The target is 3-hydroxyacyl-[acyl-carrier-protein] dehydratase from Flavobacteriaceae.

Target sequence: MLTDFYQTERYQLHEGVLNATVKLNPQHDIFKGHFPNNPVMPGVCMLQIFKELSEQGLNKKLFIKECSNVKFMALINPETHSVLDIVIGISETEEGFKIKASATFDTITALKVSALLREQL

Starting nanobody, numbered sequentially: QWQLVESGGGLVQAGGSLRLSCTASGFTFRNSYFGWYRQTAGNEREWVAFIIPEGVTIYADSVKGRFTISRDNAKNTVYLQMNSLKPEDTAVYYCAAVSLRDLGKGHWGQGTPVTVSS

Backbone model:
Amino acid sequence: MLTDFYQTERYQLHEGVLNATVKLNPQHDIFKGHFPNNPVMPGVCMLQIFKELSEQGLNKKLFIKECSNVKFMALINPETHSVLDIVIGISETEEGFKIKASATFDTITALKVSALLREQL
Amino acid sequence: QWQLVESGGGLVQAGGSLRLSCTASGFTFRNSYFGWYRQTAGNEREWVAFIIPEGVTIYADSVKGRFTISRDNAKNTVYLQMNSLKPEDTAVYYCAAVSLRDLGKGHWGQGTPVTVSS
Repeated sequence: MLTDFYQTERYQLHEGVLNATVKLNPQHDIFKGHFPNNPVMPGVCMLQIFKELSEQGLNKKLFIKECSNVKFMALINPETHSVLDIVIGISETEEGFKIKASATFDTITALKVSALLREQL
Repeated sequence: QWQLVESGGGLVQAGGSLRLSCTASGFTFRNSYFGWYRQTAGNEREWVAFIIPEGVTIYADSVKGRFTISRDNAKNTVYLQMNSLKPEDTAVYYCAAVSLRDLGKGHWGQGTPVTVSS
């Protein structure tokens, strides 16, 4: 879905823990509109990245059913902090896939999310 | 072409309520992400609330329980219901949208000022 928005540089899913490194494209048109001359990573784009990485690891198409416990702790400027380390804990339940995700730059945690993802039929 | 127009701001006493509206045109409303941001003089914009196409809502801790974001797909409108307003809520409120489909674009409105007096 997020075409040309980021590249995955490192990716590992081991024992329900997904570790990834992504590099943002600061030239992406989303950043031109969010915001002109002051690019800020939209929180919704981070949610989309967490979902897309989970889809890749599970080899499934998913949608976000619920999203809880969201903490926005630092703004991400893709021109100065384009490389993000992402950790996603994934648990399969009868309701779907529960995830706990975080994004970090330079040892600073910018965002934490708890969500329930479900497979799209 | 995307357009976002905010309305509903004004002057209100602490403890009062306001309902902001963001009307969007020229695009696929129901597949877009929408958010409200606010900015006080001399500060960066802060996130207030956003809503995804699936209907999930997310709030900043400072407004949780007092503010409610919602969308009306038939009217192409996103709302921010602000209850129990505090002087600290005084800001210019901006509606922003992110389209993740074919064009992958961000948009924002011109803002609507809200003043909460004590």

All structures and effects on binding here are computed predictions, not measurements.

## Trial 1: E54F and V56W

The binder's CDR2 takes E54F and V56W, a pair strongly disfavored by the calculation. Originally, E54 grazes target F63 and I64, while V56 rests against target E66 and C67. The variant cannot be placed reliably, so crowding by tryptophan is only a guess. The starting sequence remains the working design.

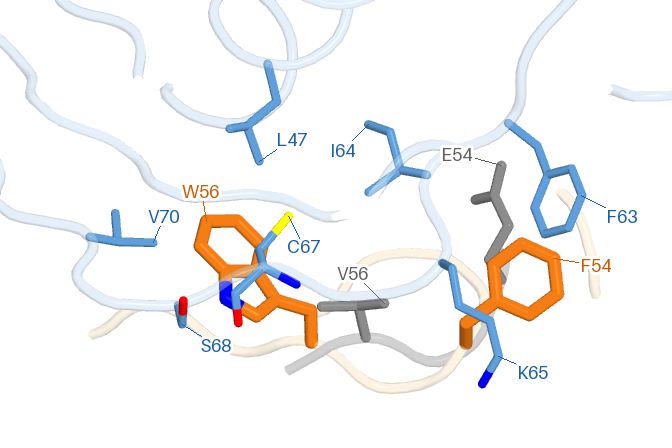
V56W and E54F near target F63, I64 and C67, with old side chains gray, new ones orange and target residues blue. Here and below, any dashes link polar atoms that lie close in one sampled model; the text follows the consensus of the predictions, so the two can differ.

## Trial 2: L103G and K105Y

With L103G and K105Y in CDR3, the variant outperforms the start in silico. Both positions had been marginal. Now the G103 backbone hydrogen-bonds to target H28 and Y105 lies against target D29, although binder G104 loses its backbone bond to target I30. Glycine's flexibility may help the loop settle. Both substitutions are kept.

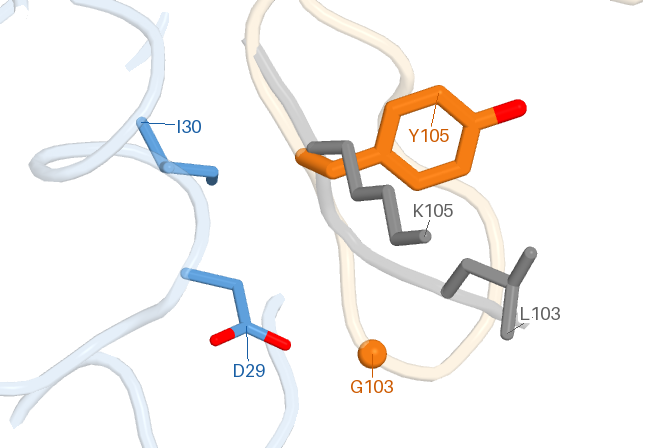
L103G and K105Y beside target D29 and I30.

## Trial 3: V56G and V98I

V56G with V98I is predicted to destabilize the complex severely. V56 had met target E66 and C67, and V98 in CDR3 had covered target I30, P42 and V44. Without a dependable pose, losing one side chain cannot be distinguished from enlarging the other. The working design stands.

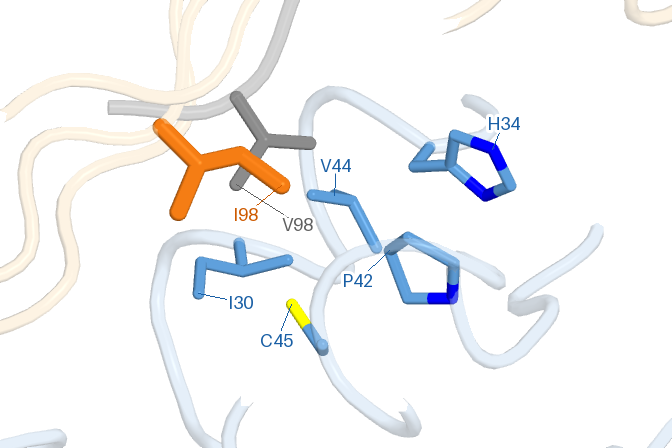
V98I among target I30, P42 and V44.

## Trial 4: F50P and L100F

The combination of F50P and L100F underperforms in silico and is dropped. In CDR2, F50 had touched target G43, V44 and F72, whereas proline only skims V44. In CDR3, F100 keeps leucine's contacts with target L2 and Q48 and adds C45. Proline, which also fits poorly in strands, is the likelier liability.

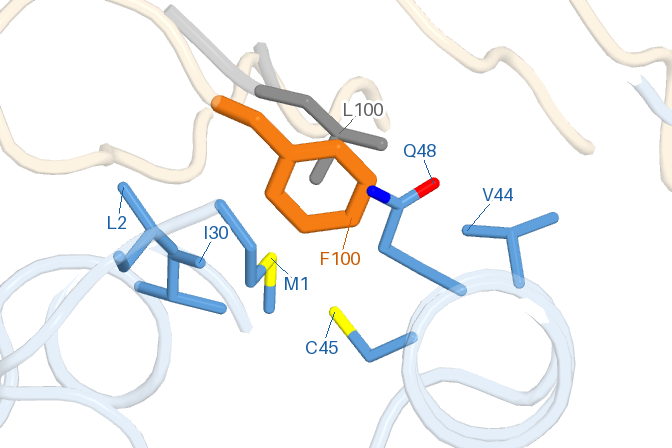
L100F near target L2, C45 and Q48.

## Trial 5: I52G and G103E

A design carrying I52G and G103E is expected to be a weaker binder. It removes the CDR2 side chain that meets target I64 and replaces the glycine bonded to target H28. No trustworthy pose emerges to show which matters, and neither is kept.

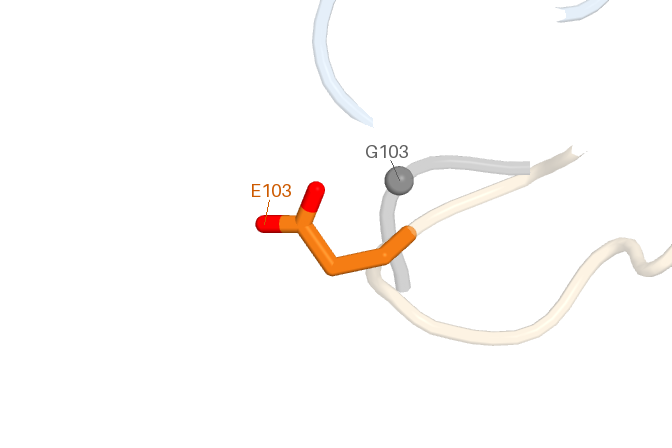
G103E, with no target residue close enough to draw.

## Trial 6: Y33L, I58W and G104D

Together, Y33L, I58W and G104D are predicted to be highly deleterious. Y33 in CDR1 had leaned on target V44, I58 in CDR2 had met target C67 and V70, and G104 had skirted target H28, D29 and I30. Excess bulk or repulsion from D29 is conceivable, but the pose is too uncertain to tell. All three are discarded.

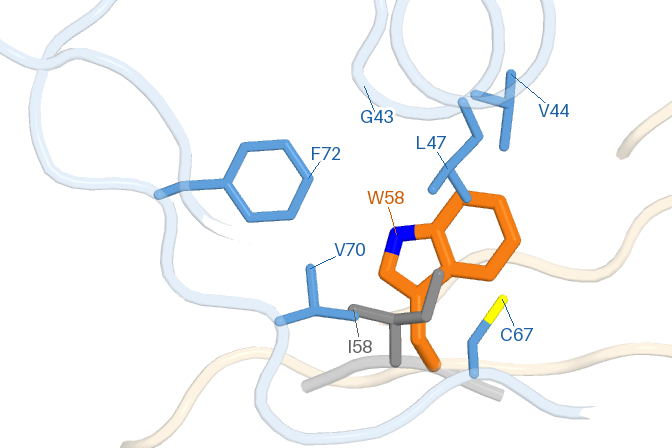
I58W near target L47, C67, V70 and F72.

## Trial 7: Y33I, G103I and H107L

The set Y33I, G103I and H107L is heavily disfavored by the calculation and is dropped. Before, Y33 contacts target V44, G103 bonds to target H28 and H107 just reaches target G33. Branched isoleucine could restrict the backbone at 103, though there is no reliable model of the new contacts.

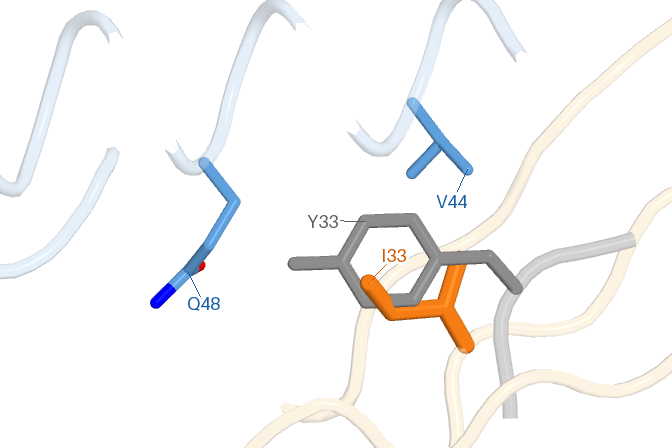
Y33I beside target V44 and Q48.

## Trial 8: Y59W and V98L

Y59W plus V98L is predicted to be neutral. Position 59 loses its faint contact with target V70, and L98 holds target I30 but not P42 or V44. Binder F50 leaves target F72, while binder E44 bonds to target N38 and Y105 gains target G33 and H34. These changes may cancel, and the working design stays.

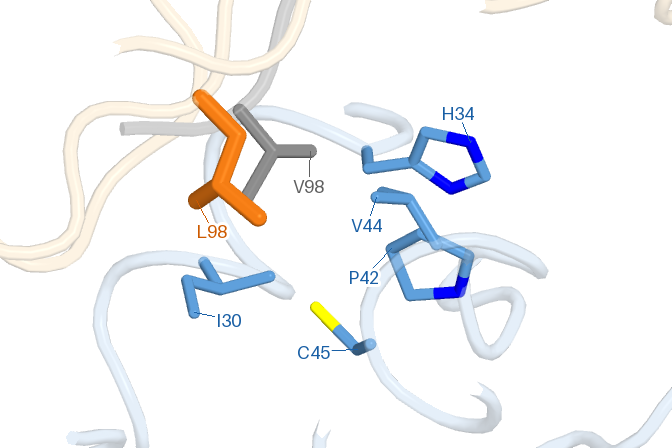
V98L near target I30, P42 and V44.

## Trial 9: I52L, V56A and V98L

Combining I52L, V56A and V98L is predicted to stabilize the complex greatly. The pose shifts, and L98 now meets target I30, V44 and C45. L52 retains target I64, while A56 largely withdraws from the target strand. Binder E54 gains target F63 and a hydrogen bond to Q120, although F50 loses target G43 and F72.

Since V98L also appeared in a neutral pair, any benefit from it may depend on the reshaped CDR2. All three enter the working design.

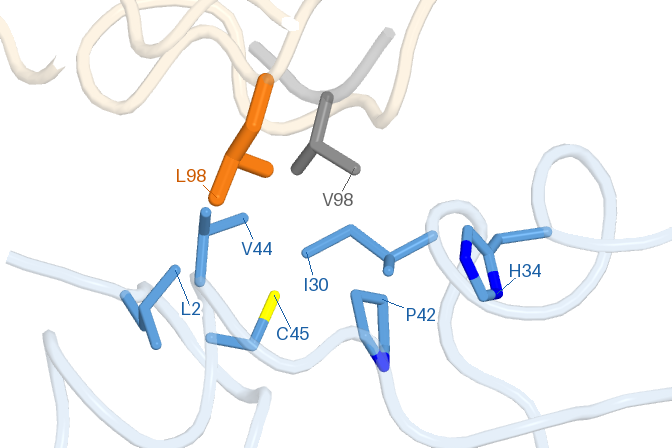
V98L among target I30, V44 and C45.

## Trial 10: I58F and G103S

With I58F and G103S, the design underperforms badly in silico. F58 keeps target C67 but trades V70 for L47, and position 103 remains peripheral. As the pose moves, L98 loses target C45 and Y105 loses target I30 and H34. The larger ring may tilt CDR3 away, though serine could contribute. Neither is retained.

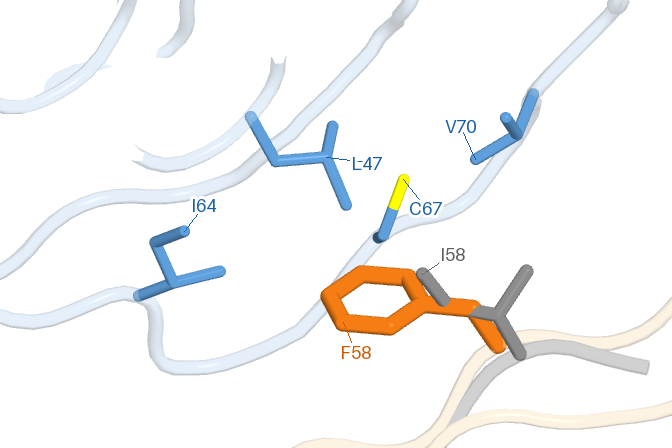
I58F beside target L47, C67 and V70.

## Trial 11: F50Q and A56I

F50Q paired with A56I is disfavored by the calculation and set aside. Q50 hydrogen-bonds to the backbone of target G43 and V44, and I56 engages target I64, E66 and C67. However, L52 loses target I64, and E54 loses target F63 and Q120. The local gains seem to cost the neighboring CDR2 contacts.

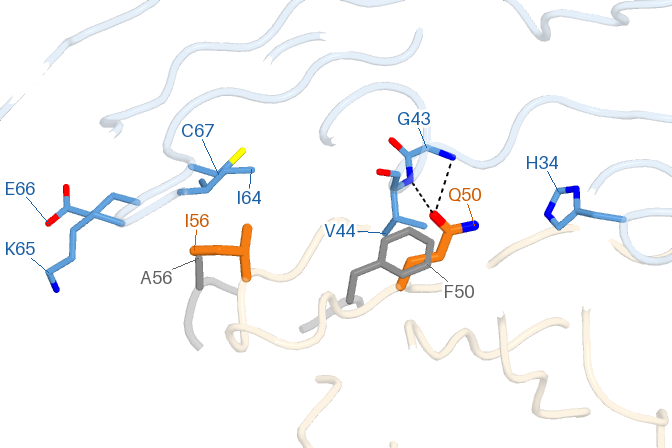
A56I and F50Q with target G43, V44, I64 and E66.

## Trial 12: Y33P and L100Q

The Y33P and L100Q variant is expected to be a much weaker binder. Proline still meets target V44 but cannot make tyrosine's hydrogen bond to Q48. Q100 gives up target L2 and Q48, merely brushing M1. Both positions thus release target Q48, a plausible reason for the decline. The working design is unchanged.

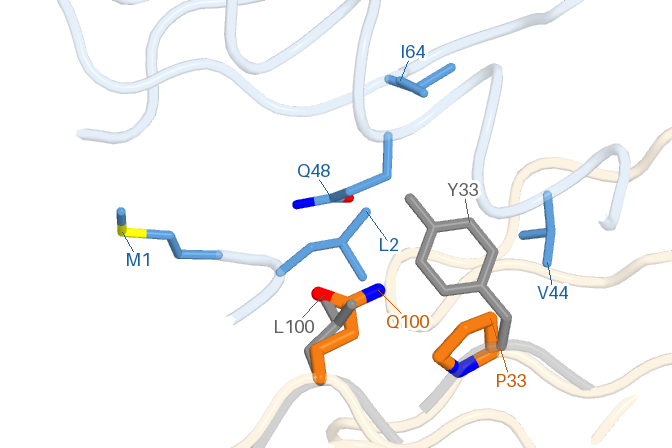
L100Q and Y33P near target L2, V44 and Q48.

## Trial 13: F50D and E54Y

F50D and E54Y are strongly favored by the calculation, and both are carried forward. Their partners stay the same: D50 meets target V44, while Y54 lies against target F63 and bonds to Q120. Elsewhere, binder Y37, L52 and A56 gain target H34, L47 and E66, respectively.

Tyrosine may suit the F63 ring better than glutamate while preserving the hydrogen bond. The contacts do not explain what aspartate adds, and neither substitution is tested alone.

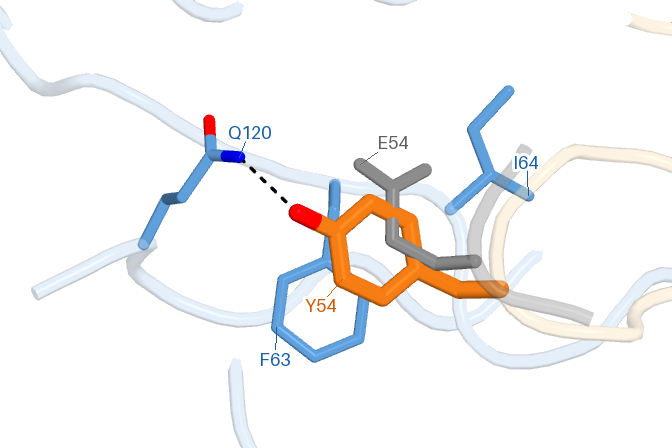
E54Y beside target F63, I64 and Q120.

## Trial 14: Y54L and Y105V

Introducing Y54L and Y105V is predicted to be severely deleterious. L54 keeps target F63 but cannot bond to Q120. Y105 had spread across target I30, G33, H34 and P42, whereas valine scarcely reaches I30. These aliphatic residues apparently lack tyrosine's reach and polar tip, and both are rejected.

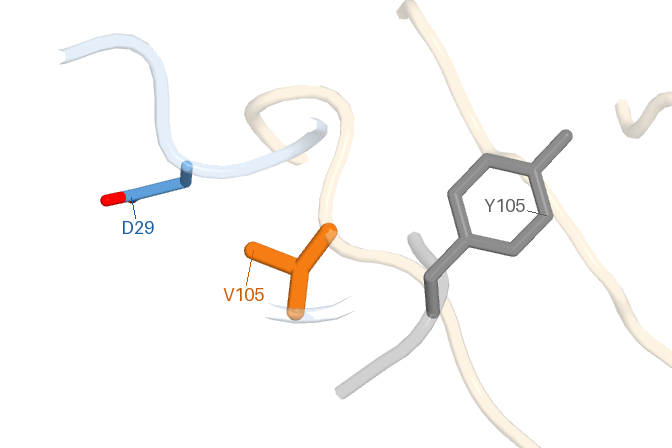
Y105V near target D29, with the old binder laid onto the new pose.

## Trial 15: Y33P, D50F and Y54E

Y33P with the reversions D50F and Y54E underperforms by a wide margin in silico. Positions 33 and 54 lose their hydrogen bonds to target Q48 and Q120, although F50 adds target G43. This agrees with trials 12 and 13 without isolating a cause. None is adopted.

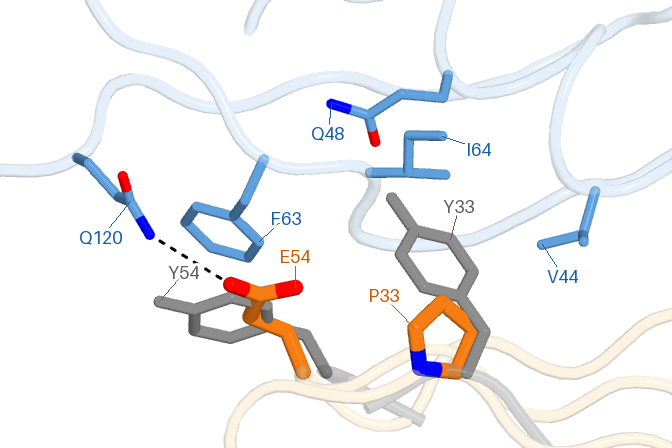
Y54E and Y33P with target V44, Q48, F63 and Q120.

## Trial 16: L52F and T57I

The pair L52F and T57I is predicted to be neutral and is not kept. F52 adds target V44 to L47 and I64, while position 57 still only grazes target C67. Binder I58 loses target L47 and F72, so the ring may simply redistribute contact within one hydrophobic patch.

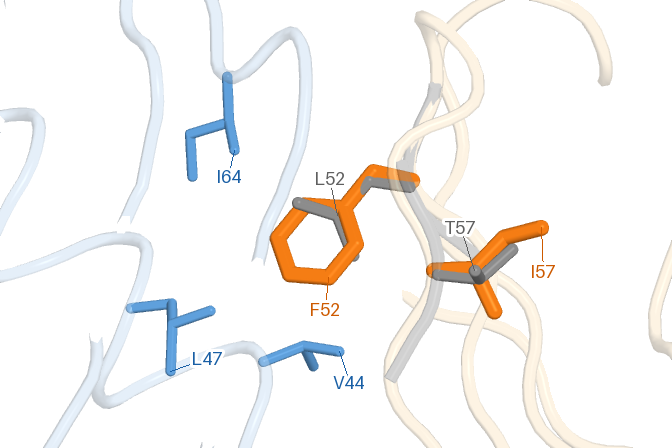
L52F and T57I with target V44, L47 and I64.

## Trial 17: Y33H, I58F and Y105A

Y33H, I58F and Y105A together are predicted to destabilize the complex sharply. F58 adds target G43 and V44 to isoleucine's partners, but H33 lacks the bond to target Q48 and A105 makes no lasting contact. Broader packing at 58 apparently cannot offset those losses. The working design holds.

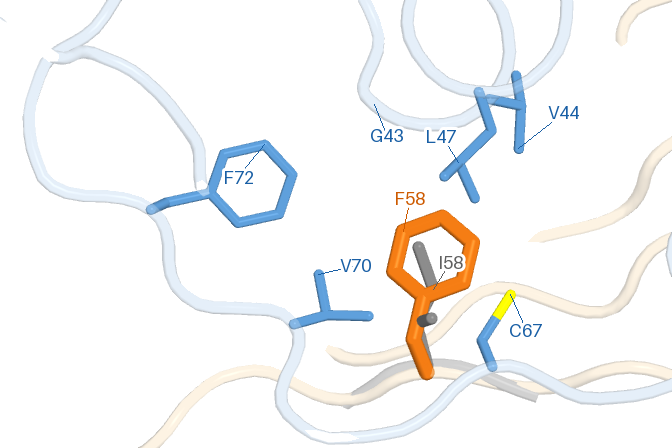
I58F among target V44, L47, C67, V70 and F72.

## Trial 18: Y33F and L98F

With Y33F and L98F, the nanobody is expected to be a weaker binder. F33 retains target V44 but has no hydroxyl for Q48. F98 leaves target I30 and only skims V44, and binder Y105 also loses I30. Either the missing bond or an ill-fitting ring could be responsible, and neither substitution is kept.

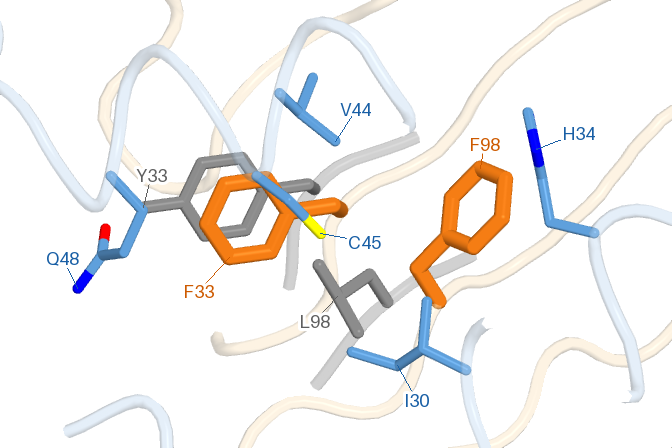
L98F and Y33F near target I30, V44 and Q48.

## The final design

The best design overall comes from trial 13. It carries F50D, I52L, E54Y, V56A, V98L, L103G and K105Y, far outperforms the start in silico and has a confidently predicted interface.

Final sequence: QWQLVESGGGLVQAGGSLRLSCTASGFTFRNSYFGWYRQTAGNEREWVADILPYGATIYADSVKGRFTISRDNAKNTVYLQMNSLKPEDTAVYYCAALSLRDGGYGHWGQGTPVTVSS

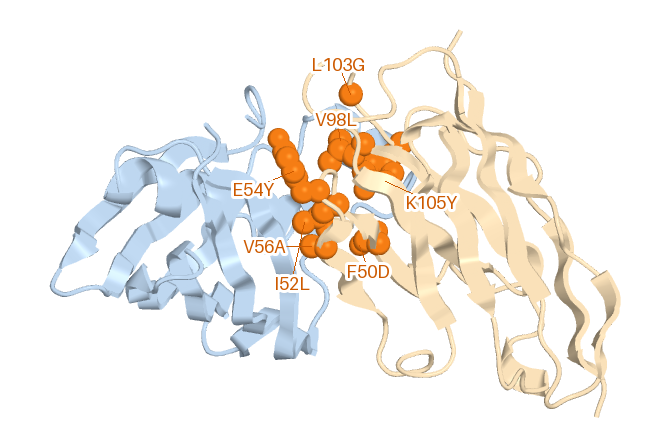
The final complex, with the target pale blue, the binder pale orange and side chains that differ from the start as orange spheres.

## What this target wants

The predictions favor medium aliphatic side chains on the target's hydrophobic patches: binder L52 on target L47 and I64, I58 on target L47, C67, V70 and F72, L98 on target I30, and L100 on target L2 and neighboring Q48.

They favor tyrosine where breadth or a polar tip is useful. Y33 spans target V44 and Q48, Y54 spans target F63 and Q120, and Y105 covers target I30, G33, H34 and P42. Alanine at 56, glycine at 103 and aspartate at 50 accompany this arrangement. The unaltered framework also contributes, with Y37, R45 and W108 around target F35 and W47 on target F72.

Because substitutions always came in groups, these preferences are inferences. The calculations disfavor designs that replace Y33, shrink Y105, put proline at 50 or glutamine at 100, or place aromatic rings at 56, 58 or 98. Extra contact at one position is a poor guide when it comes with losses elsewhere.